# Minibinder mutations against a putative NAD(P)H nitroreductase

The target was a putative NAD(P)H nitroreductase.

Target sequence: MDAQQLLLNRHSQPRLTEPGPNPDQLQLILQAALRAPDHAMLKPYEFVVAQEEGLNRLGEIFFESAQASGDSGESLARARLLPTRAPMVITVIAKVTEHPKVPPIEQHLTAGCALLQMQQMALALGLGGVWRSGNFARDNVVRDAFGLQQQDEIVGFLYLGTPVKATQPTTAKAITPYWRLL

Starting binder: QSFAEVIRANRKNIGALRILLKGRTSPLAREARALLAELEAAIAASKRGIAISSSAYLATLRRTLQLIDDDDGDDGDYDDDDDDEASRRRRRRQ

A model of the two together, with the target as the first chain:
Amino acid sequence: MDAQQLLLNRHSQPRLTEPGPNPDQLQLILQAALRAPDHAMLKPYEFVVAQEEGLNRLGEIFFESAQASGDSGESLARARLLPTRAPMVITVIAKVTEHPKVPPIEQHLTAGCALLQMQQMALALGLGGVWRSGNFARDNVVRDAFGLQQQDEIVGFLYLGTPVKATQPTTAKAITPYWRLL
Amino acid sequence: QSFAEVIRANRKNIGALRILLKGRTSPLAREARALLAELEAAIAASKRGIAISSSAYLATLRRTLQLIDDDDGDDGDYDDDDDDEASRRRRRRQ
Repeated sequence: MDAQQLLLNRHSQPRLTEPGPNPDQLQLILQAALRAPDHAMLKPYEFVVAQEEGLNRLGEIFFESAQASGDSGESLARARLLPTRAPMVITVIAKVTEHPKVPPIEQHLTAGCALLQMQQMALALGLGGVWRSGNFARDNVVRDAFGLQQQDEIVGFLYLGTPVKATQPTTAKAITPYWRLL
Repeated sequence: QSFAEVIRANRKNIGALRILLKGRTSPLAREARALLAELEAAIAASKRGIAISSSAYLATLRRTLQLIDDDDGDDGDYDDDDDDEASRRRRRRQ
């Protein structure tokens, strides 16, 4: 896939199956994350990879979060199973450092760019993915399970695997509403 | 992770699937129940000392969950692309 088509065809693929990234593919995906623009080279991120039994451990974290929030029945059952929707889930954490020239927002943006770079590399490798967030990304039970400090944030959970549906080209989007000359 | 922890996690996932399948009568739900029975058999075999692949178990569990989601008409809960037909249907219903 040429570089322009890769960038123009980026889209979310929520239905994923095996195989997930193999070790060489995971290395490329993580190396792509390190290309995110990074003011002062702070490296304001951590990537926590869950696969195989790690998916069950993440499911227990989500279950405990949902239980602490007062969820019951089907909501609790779904929370436990959410990480099993893909063969790999990467939790992307913004590790924020107090810095005189780099405010927290720039560090969050770097971690978000790293996540996007991983999704793009997965697409380039013939894999698929989806960036999820929601209440689990902000929940204190989940934050404690990942050892976050007060200033840290979970940017999202990147689900990765083989897309169930064949990857198709996207249609061009109109840019008119979103830009202007100064 | 200990053998006991692996067995406990697998049983918890099966319990969750049972909750989600309760009361469903569709052809997709019947297929999902067949896969759930396979997962239950794998747990029983593991308790008797027969090795099971964690990857194969999780793959079957994933297929089971996907059938339940398909039975609900849910093809994903997040999408940033408006060319996806399922996403267009959800937006029109909202």

Nothing was measured here; all structures and effects on binding are computed predictions.

## Round 1: Position 13

Glutamine in place of the binder's Asn13 probably impaired binding, as modelled. Asn13, in helix 1, had hydrogen-bonded to target Asn56 and rested against Leu81. Glutamine kept only the leucine contact, suggesting that its extra methylene carried the amide out of position. The starting design remained the current lead.

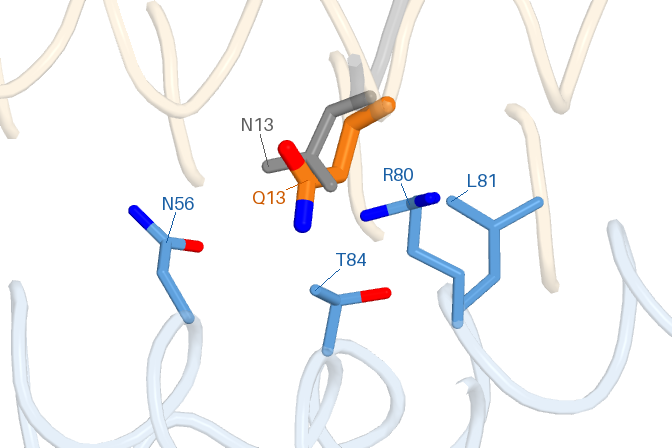
Binder Asn13 (old side chain, gray) and glutamine (new, orange), with target Asn56, Arg80, Leu81 and Thr84 (blue). Each close-up shows one of several predicted models, with close polar atoms joined by dashes; the text goes by what most predictions agree on, which may be fewer bonds.

## Round 2: Positions 62 and 68

Lysine in place of Arg62, with glutamine in place of Ile68, seemed to diminish predicted affinity sharply. Arg62, in binder helix 3, had formed a salt bridge with target Glu18 and hydrogen bonds to the backbone of Thr84 and Ala86. Lysine found no lasting partner, Gln68 settled against target Arg78, and the binder shifted. A single amine may be unable to replace arginine's several hydrogen-bond donors, but the two mutations were not separated. Both were dropped.

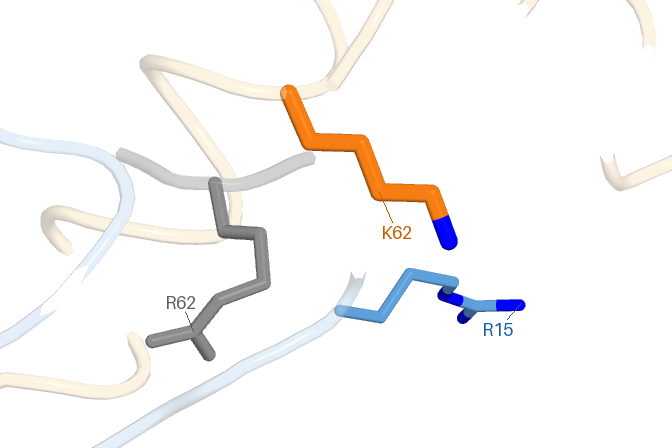
Lysine in place of Arg62, with target Arg15 and the old binder overlaid on the new pose.

## Round 3: Position 24

With tyrosine in place of Arg24, computed binding to the target was greatly reduced. This binder loop residue had sat near target Arg78, a like charge. Tyrosine removed that apparent repulsion but made no persistent contact of its own. The contacts did not explain so large a loss, and Arg24 stayed.

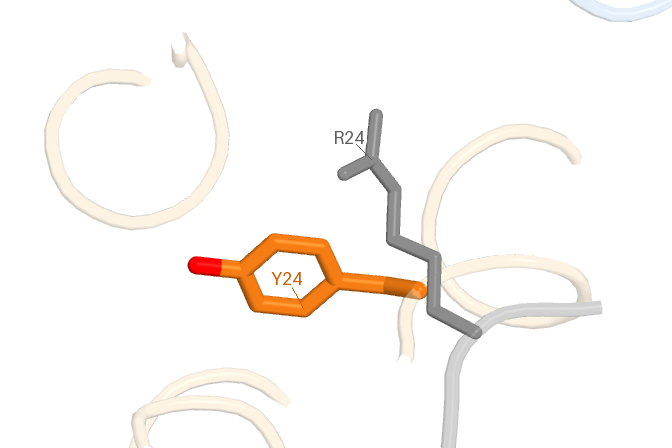
Tyrosine in place of Arg24, with the old binder overlaid on the new pose and no target residue near enough to draw.

## Round 4: Position 17

Putting arginine in place of Leu17 was predicted to make binding weaker. Both side chains reached from helix 1 to target Leu81, but elsewhere binder Asp69 lost its salt bridge to target Arg78, while Asp79 gained one to target Arg10. A charged group plausibly suited the nonpolar patch around Leu81 less well, and leucine was retained.

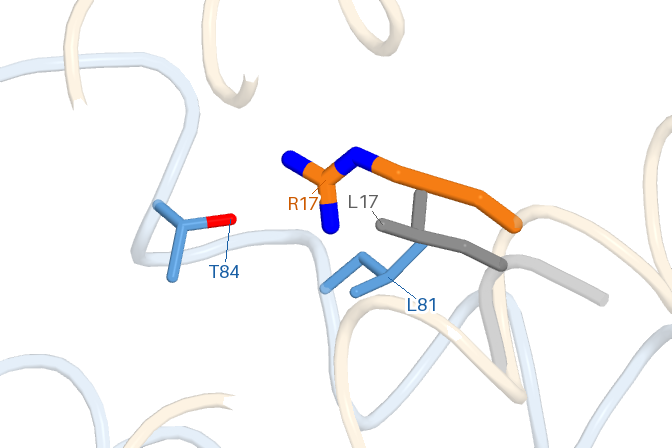
Arginine in place of Leu17, beside target Leu81 and Thr84.

## Round 5: Position 20

Methionine in place of Leu20 probably made no difference to modelled binding. Either residue lay on helix 1 against target Glu74, Ala77 and Arg78. A flexible hydrophobic chain of similar size could apparently cover the same surface, and the current lead did not change.

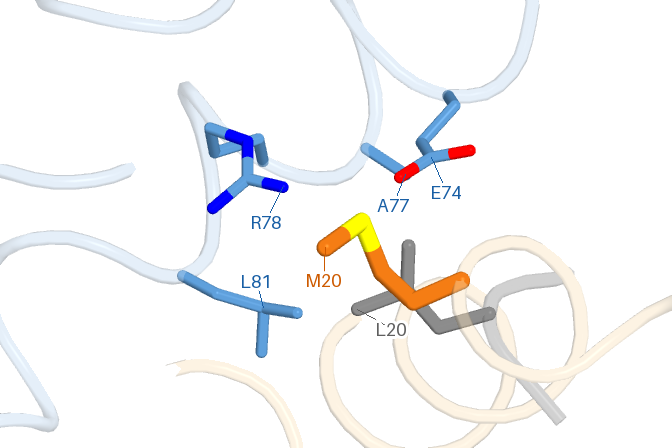
Methionine in place of Leu20, among target Glu74, Ala77, Arg78 and Leu81.

## Round 6: Position 66

Tyrosine in place of Gln66 seemed to enhance predicted affinity. From helix 3, glutamine had leaned on target Arg15 and hydrogen-bonded to the backbone of Leu16. Tyrosine preserved both interactions and added a hydrogen bond to the backbone of target Arg85, while binder Asp69 switched its salt bridge from target Arg78 to Arg85. The rigid ring may have held its hydroxyl where it could link two stretches of target backbone. This design became the current lead.

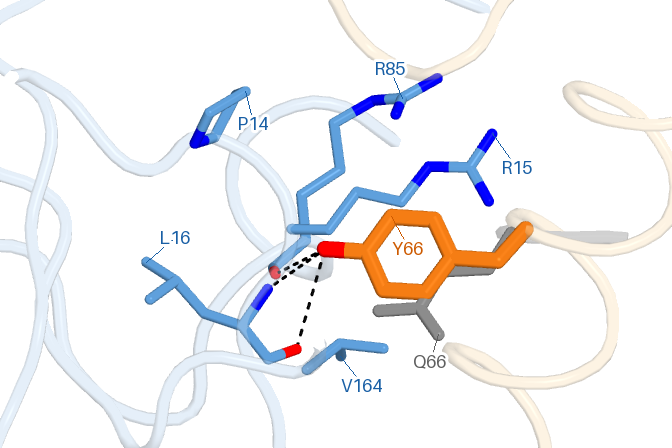
Tyrosine in place of Gln66, with target Pro14, Arg15, Leu16, Arg85 and Val164.

## Round 7: Position 58

With tyrosine in place of Leu58, computed binding was essentially unaltered from the current lead. The new helix 3 side chain maintained leucine's contact with target Glu52 and added hydrogen bonds to Glu53 and Asn56. Those bonds may only have repaid the cost of taking polar groups away from water. The mutation was not carried forward.

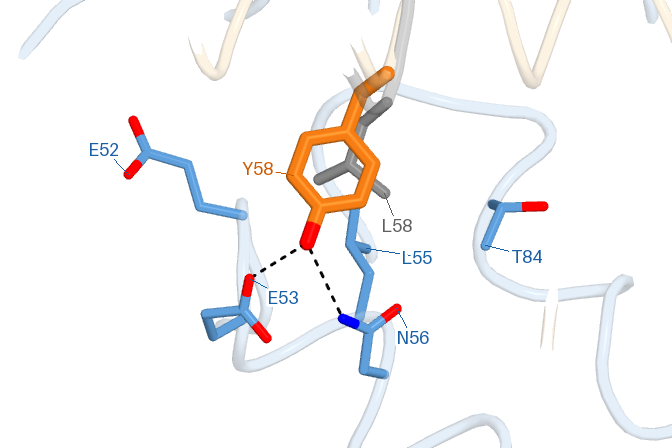
Tyrosine in place of Leu58, near target Glu52, Glu53, Leu55, Asn56 and Thr84.

## Round 8: Positions 76 and 81

Serine in place of Gly76 and glutamate in place of Asp81 were predicted to leave binding about the same. Both lay in the binder's acidic loop. Gly76 had only grazed target Pro14, and serine held no regular contact. Glutamate gave up Asp81's salt bridge to target Arg10 and merely brushed Ser12, which suggested that the bridge contributed little. Neither mutation was kept.

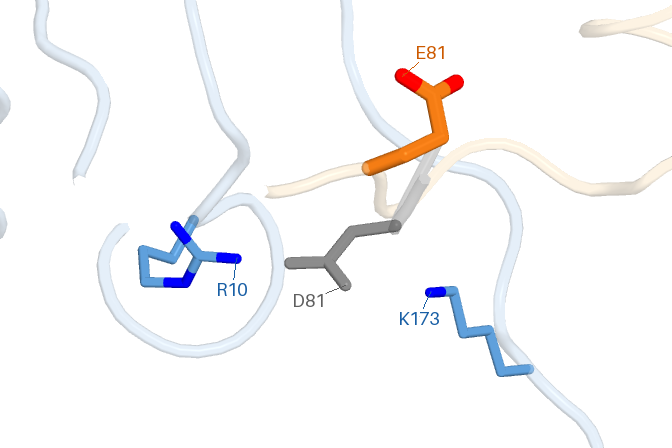
Glutamate in place of Asp81, with target Arg10 and Lys173.

## Round 9: Positions 13 and 54

Leucine in place of Asn13, together with valine in place of Ser54, probably impaired modelled binding. Leucine touched target Arg80, Leu81 and Thr84 but could not hydrogen-bond to Asn56. On helix 3, valine lost serine's hydrogen bond to target Glu53. The added nonpolar contact apparently failed to make up for these bonds, though either mutation could have been responsible. The pair was discarded.

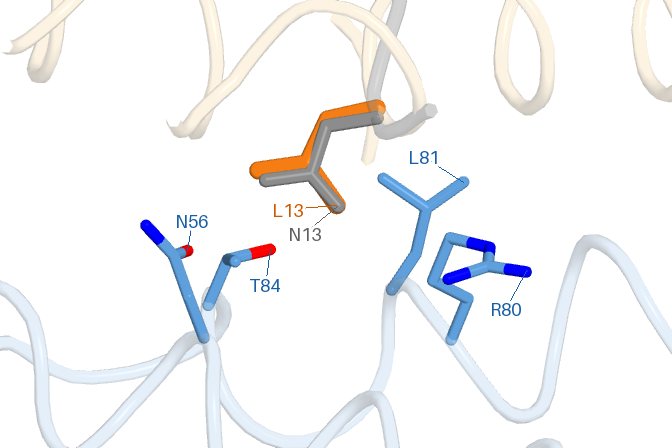
Leucine in place of Asn13, facing target Asn56, Arg80, Leu81 and Thr84.

## Round 10: Position 17

Methionine in place of Leu17 seemed to leave predicted affinity intact. It met target Leu81 as leucine had, which, set beside the arginine result, suggested a preference for hydrophobic residues here. Nearby, binder Asn13 lost its hydrogen bond to target Asn56 and gained contact with Thr84, at no evident net cost. The current lead stood.

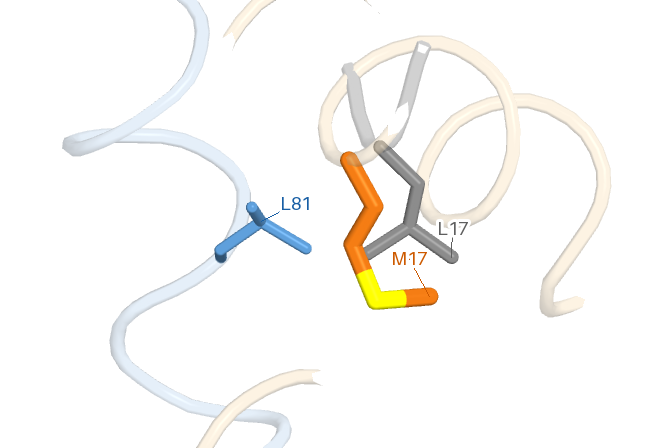
Methionine in place of Leu17, next to target Leu81.

## Round 11: Positions 19 and 62

With serine in place of Ile19 and tyrosine in place of Arg62, computed binding was reduced. Ile19, in helix 1, had covered target Glu74 and Ala77, whereas serine scarcely reached the surface. Tyrosine lay along target residues 84 to 87 and hydrogen-bonded to Glu18, but lacked arginine's salt bridge and backbone hydrogen bonds. Either loss could have mattered, and neither mutation was adopted.

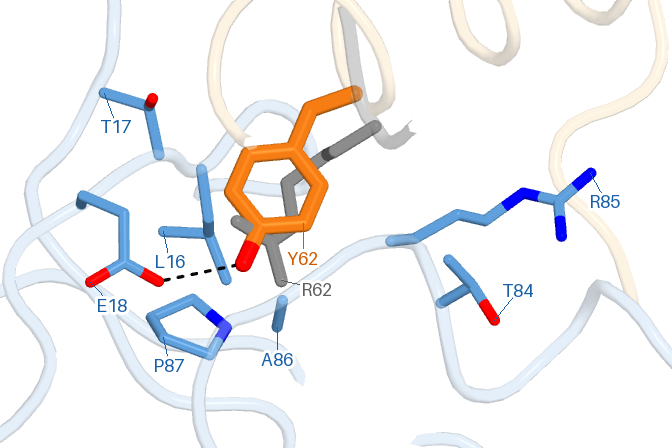
Tyrosine in place of Arg62, with target residues including Glu18, Thr84, Arg85, Ala86 and Pro87.

## Round 12: Position 16

Putting valine in place of Ala16 was predicted to make binding much weaker. Both residues sat against target Ala77 and Leu81, but along binder helix 1, Val6, Ala9 and Lys12 lost their packing against target Glu53, Asn56 and Arg80, respectively. Valine branches close to the backbone and favors helices less than alanine, so it may have disturbed a close fit. Alanine stayed.

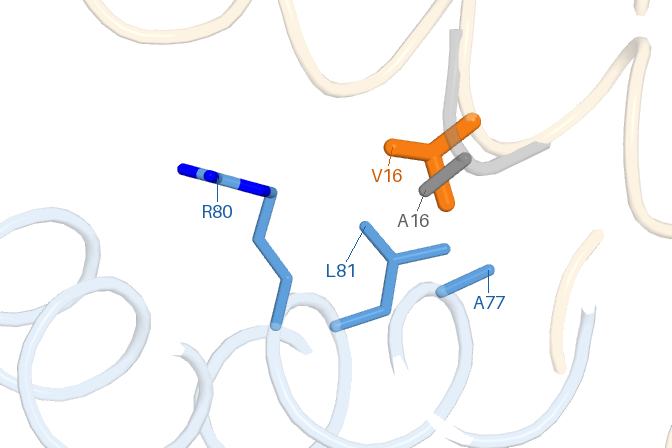
Valine in place of Ala16, opposite target Ala77, Arg80 and Leu81.

## Round 13: Position 13

Lysine in place of Asn13 probably impaired binding, according to the prediction. It hydrogen-bonded to target Asn56 and Thr84 and still touched Leu81, so a bond to Asn56 was not enough. Binder Val6, Ile19 and Leu58 each lost a target contact. Like glutamine and leucine, lysine is larger than asparagine, which hinted that this site preferred a compact residue. The mutation was rejected.

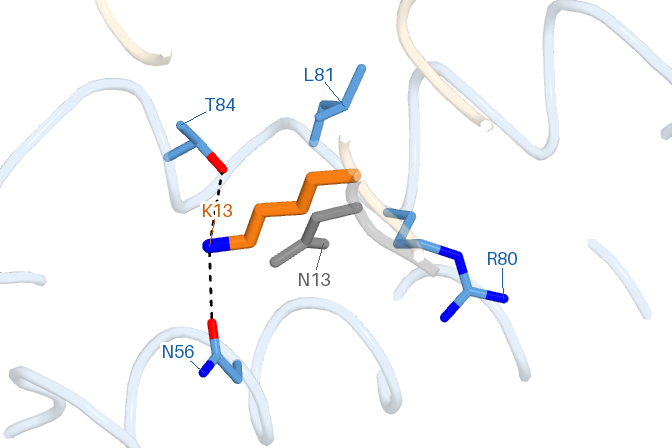
Lysine in place of Asn13, with target Asn56, Arg80, Leu81 and Thr84.

## Round 14: Position 6

Isoleucine in place of Val6 seemed to leave computed affinity unchanged. Both helix 1 residues rested on target Glu53, and the extra carbon found no new partner. The current lead kept valine.

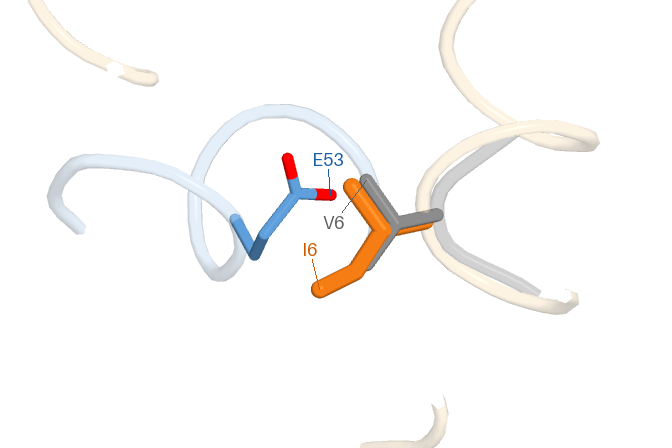
Isoleucine in place of Val6, beside target Glu53.

## Round 15: Positions 10 and 16

With arginine in place of Asn10 and serine in place of Ala16, predicted binding was enhanced. On helix 1, arginine exchanged a hydrogen bond to target Asn56 for a salt bridge with Glu53. Serine, small and unbranched, preserved alanine's contacts with target Ala77 and Leu81. Binder Ser54 also gained packing against target Glu52 and Glu53, as did Leu58 against target Thr84. The new charge pair was a plausible contributor, but neither mutation was tested alone. Both were kept.

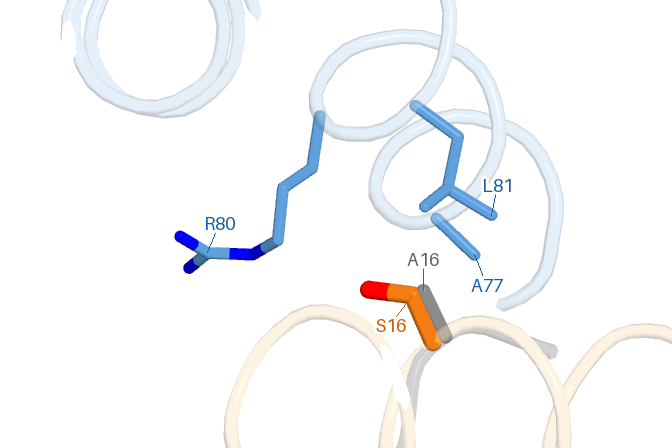
Serine in place of Ala16, with target Ala77, Arg80 and Leu81.

## Final design

The best design overall carried arginine in place of Asn10, serine in place of Ala16 and tyrosine in place of Gln66. It was predicted to bind better than the starting design, and its interface was modelled with confidence.

Final binder: QSFAEVIRARRKNIGSLRILLKGRTSPLAREARALLAELEAAIAASKRGIAISSSAYLATLRRTLYLIDDDDGDDGDYDDDDDDEASRRRRRRQ

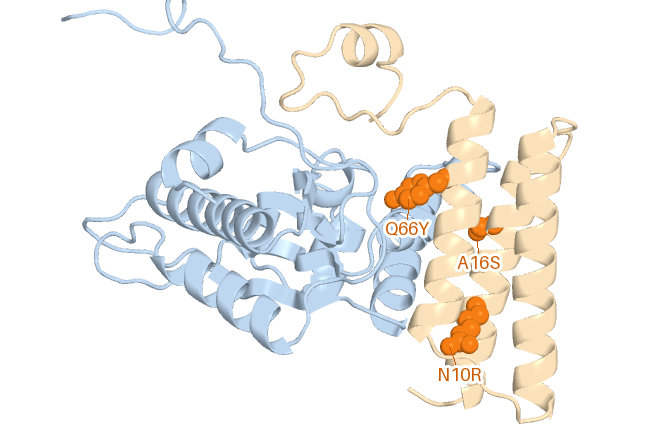
The final complex, with the target pale blue, the binder pale orange and the mutated side chains as orange spheres.

## What the predictions favored

On binder helix 1, the predictions favored a close fit around target Ala77 and Leu81: compact, polar asparagine at 13, small alanine or serine at 16, and hydrophobic leucine or methionine at 17 and 20. Arginine at 10, facing target Glu53, was favored in combination with Ser16.

On helix 3, they favored side chains that hydrogen-bonded to the target's backbone: tyrosine at 66 and apparently arginine at 62, although Arg62 was only replaced alongside other mutations. Binder Asp69, Asp70 and Asp72 paired with target Arg85, Arg15 and Arg78, respectively, but were never varied.

The predictions argued against larger residues at binder position 13, valine at 16, arginine at 17 and tyrosine at 24. Extra hydrogen bonds at 58 and extra bulk at 6 brought no computed gain.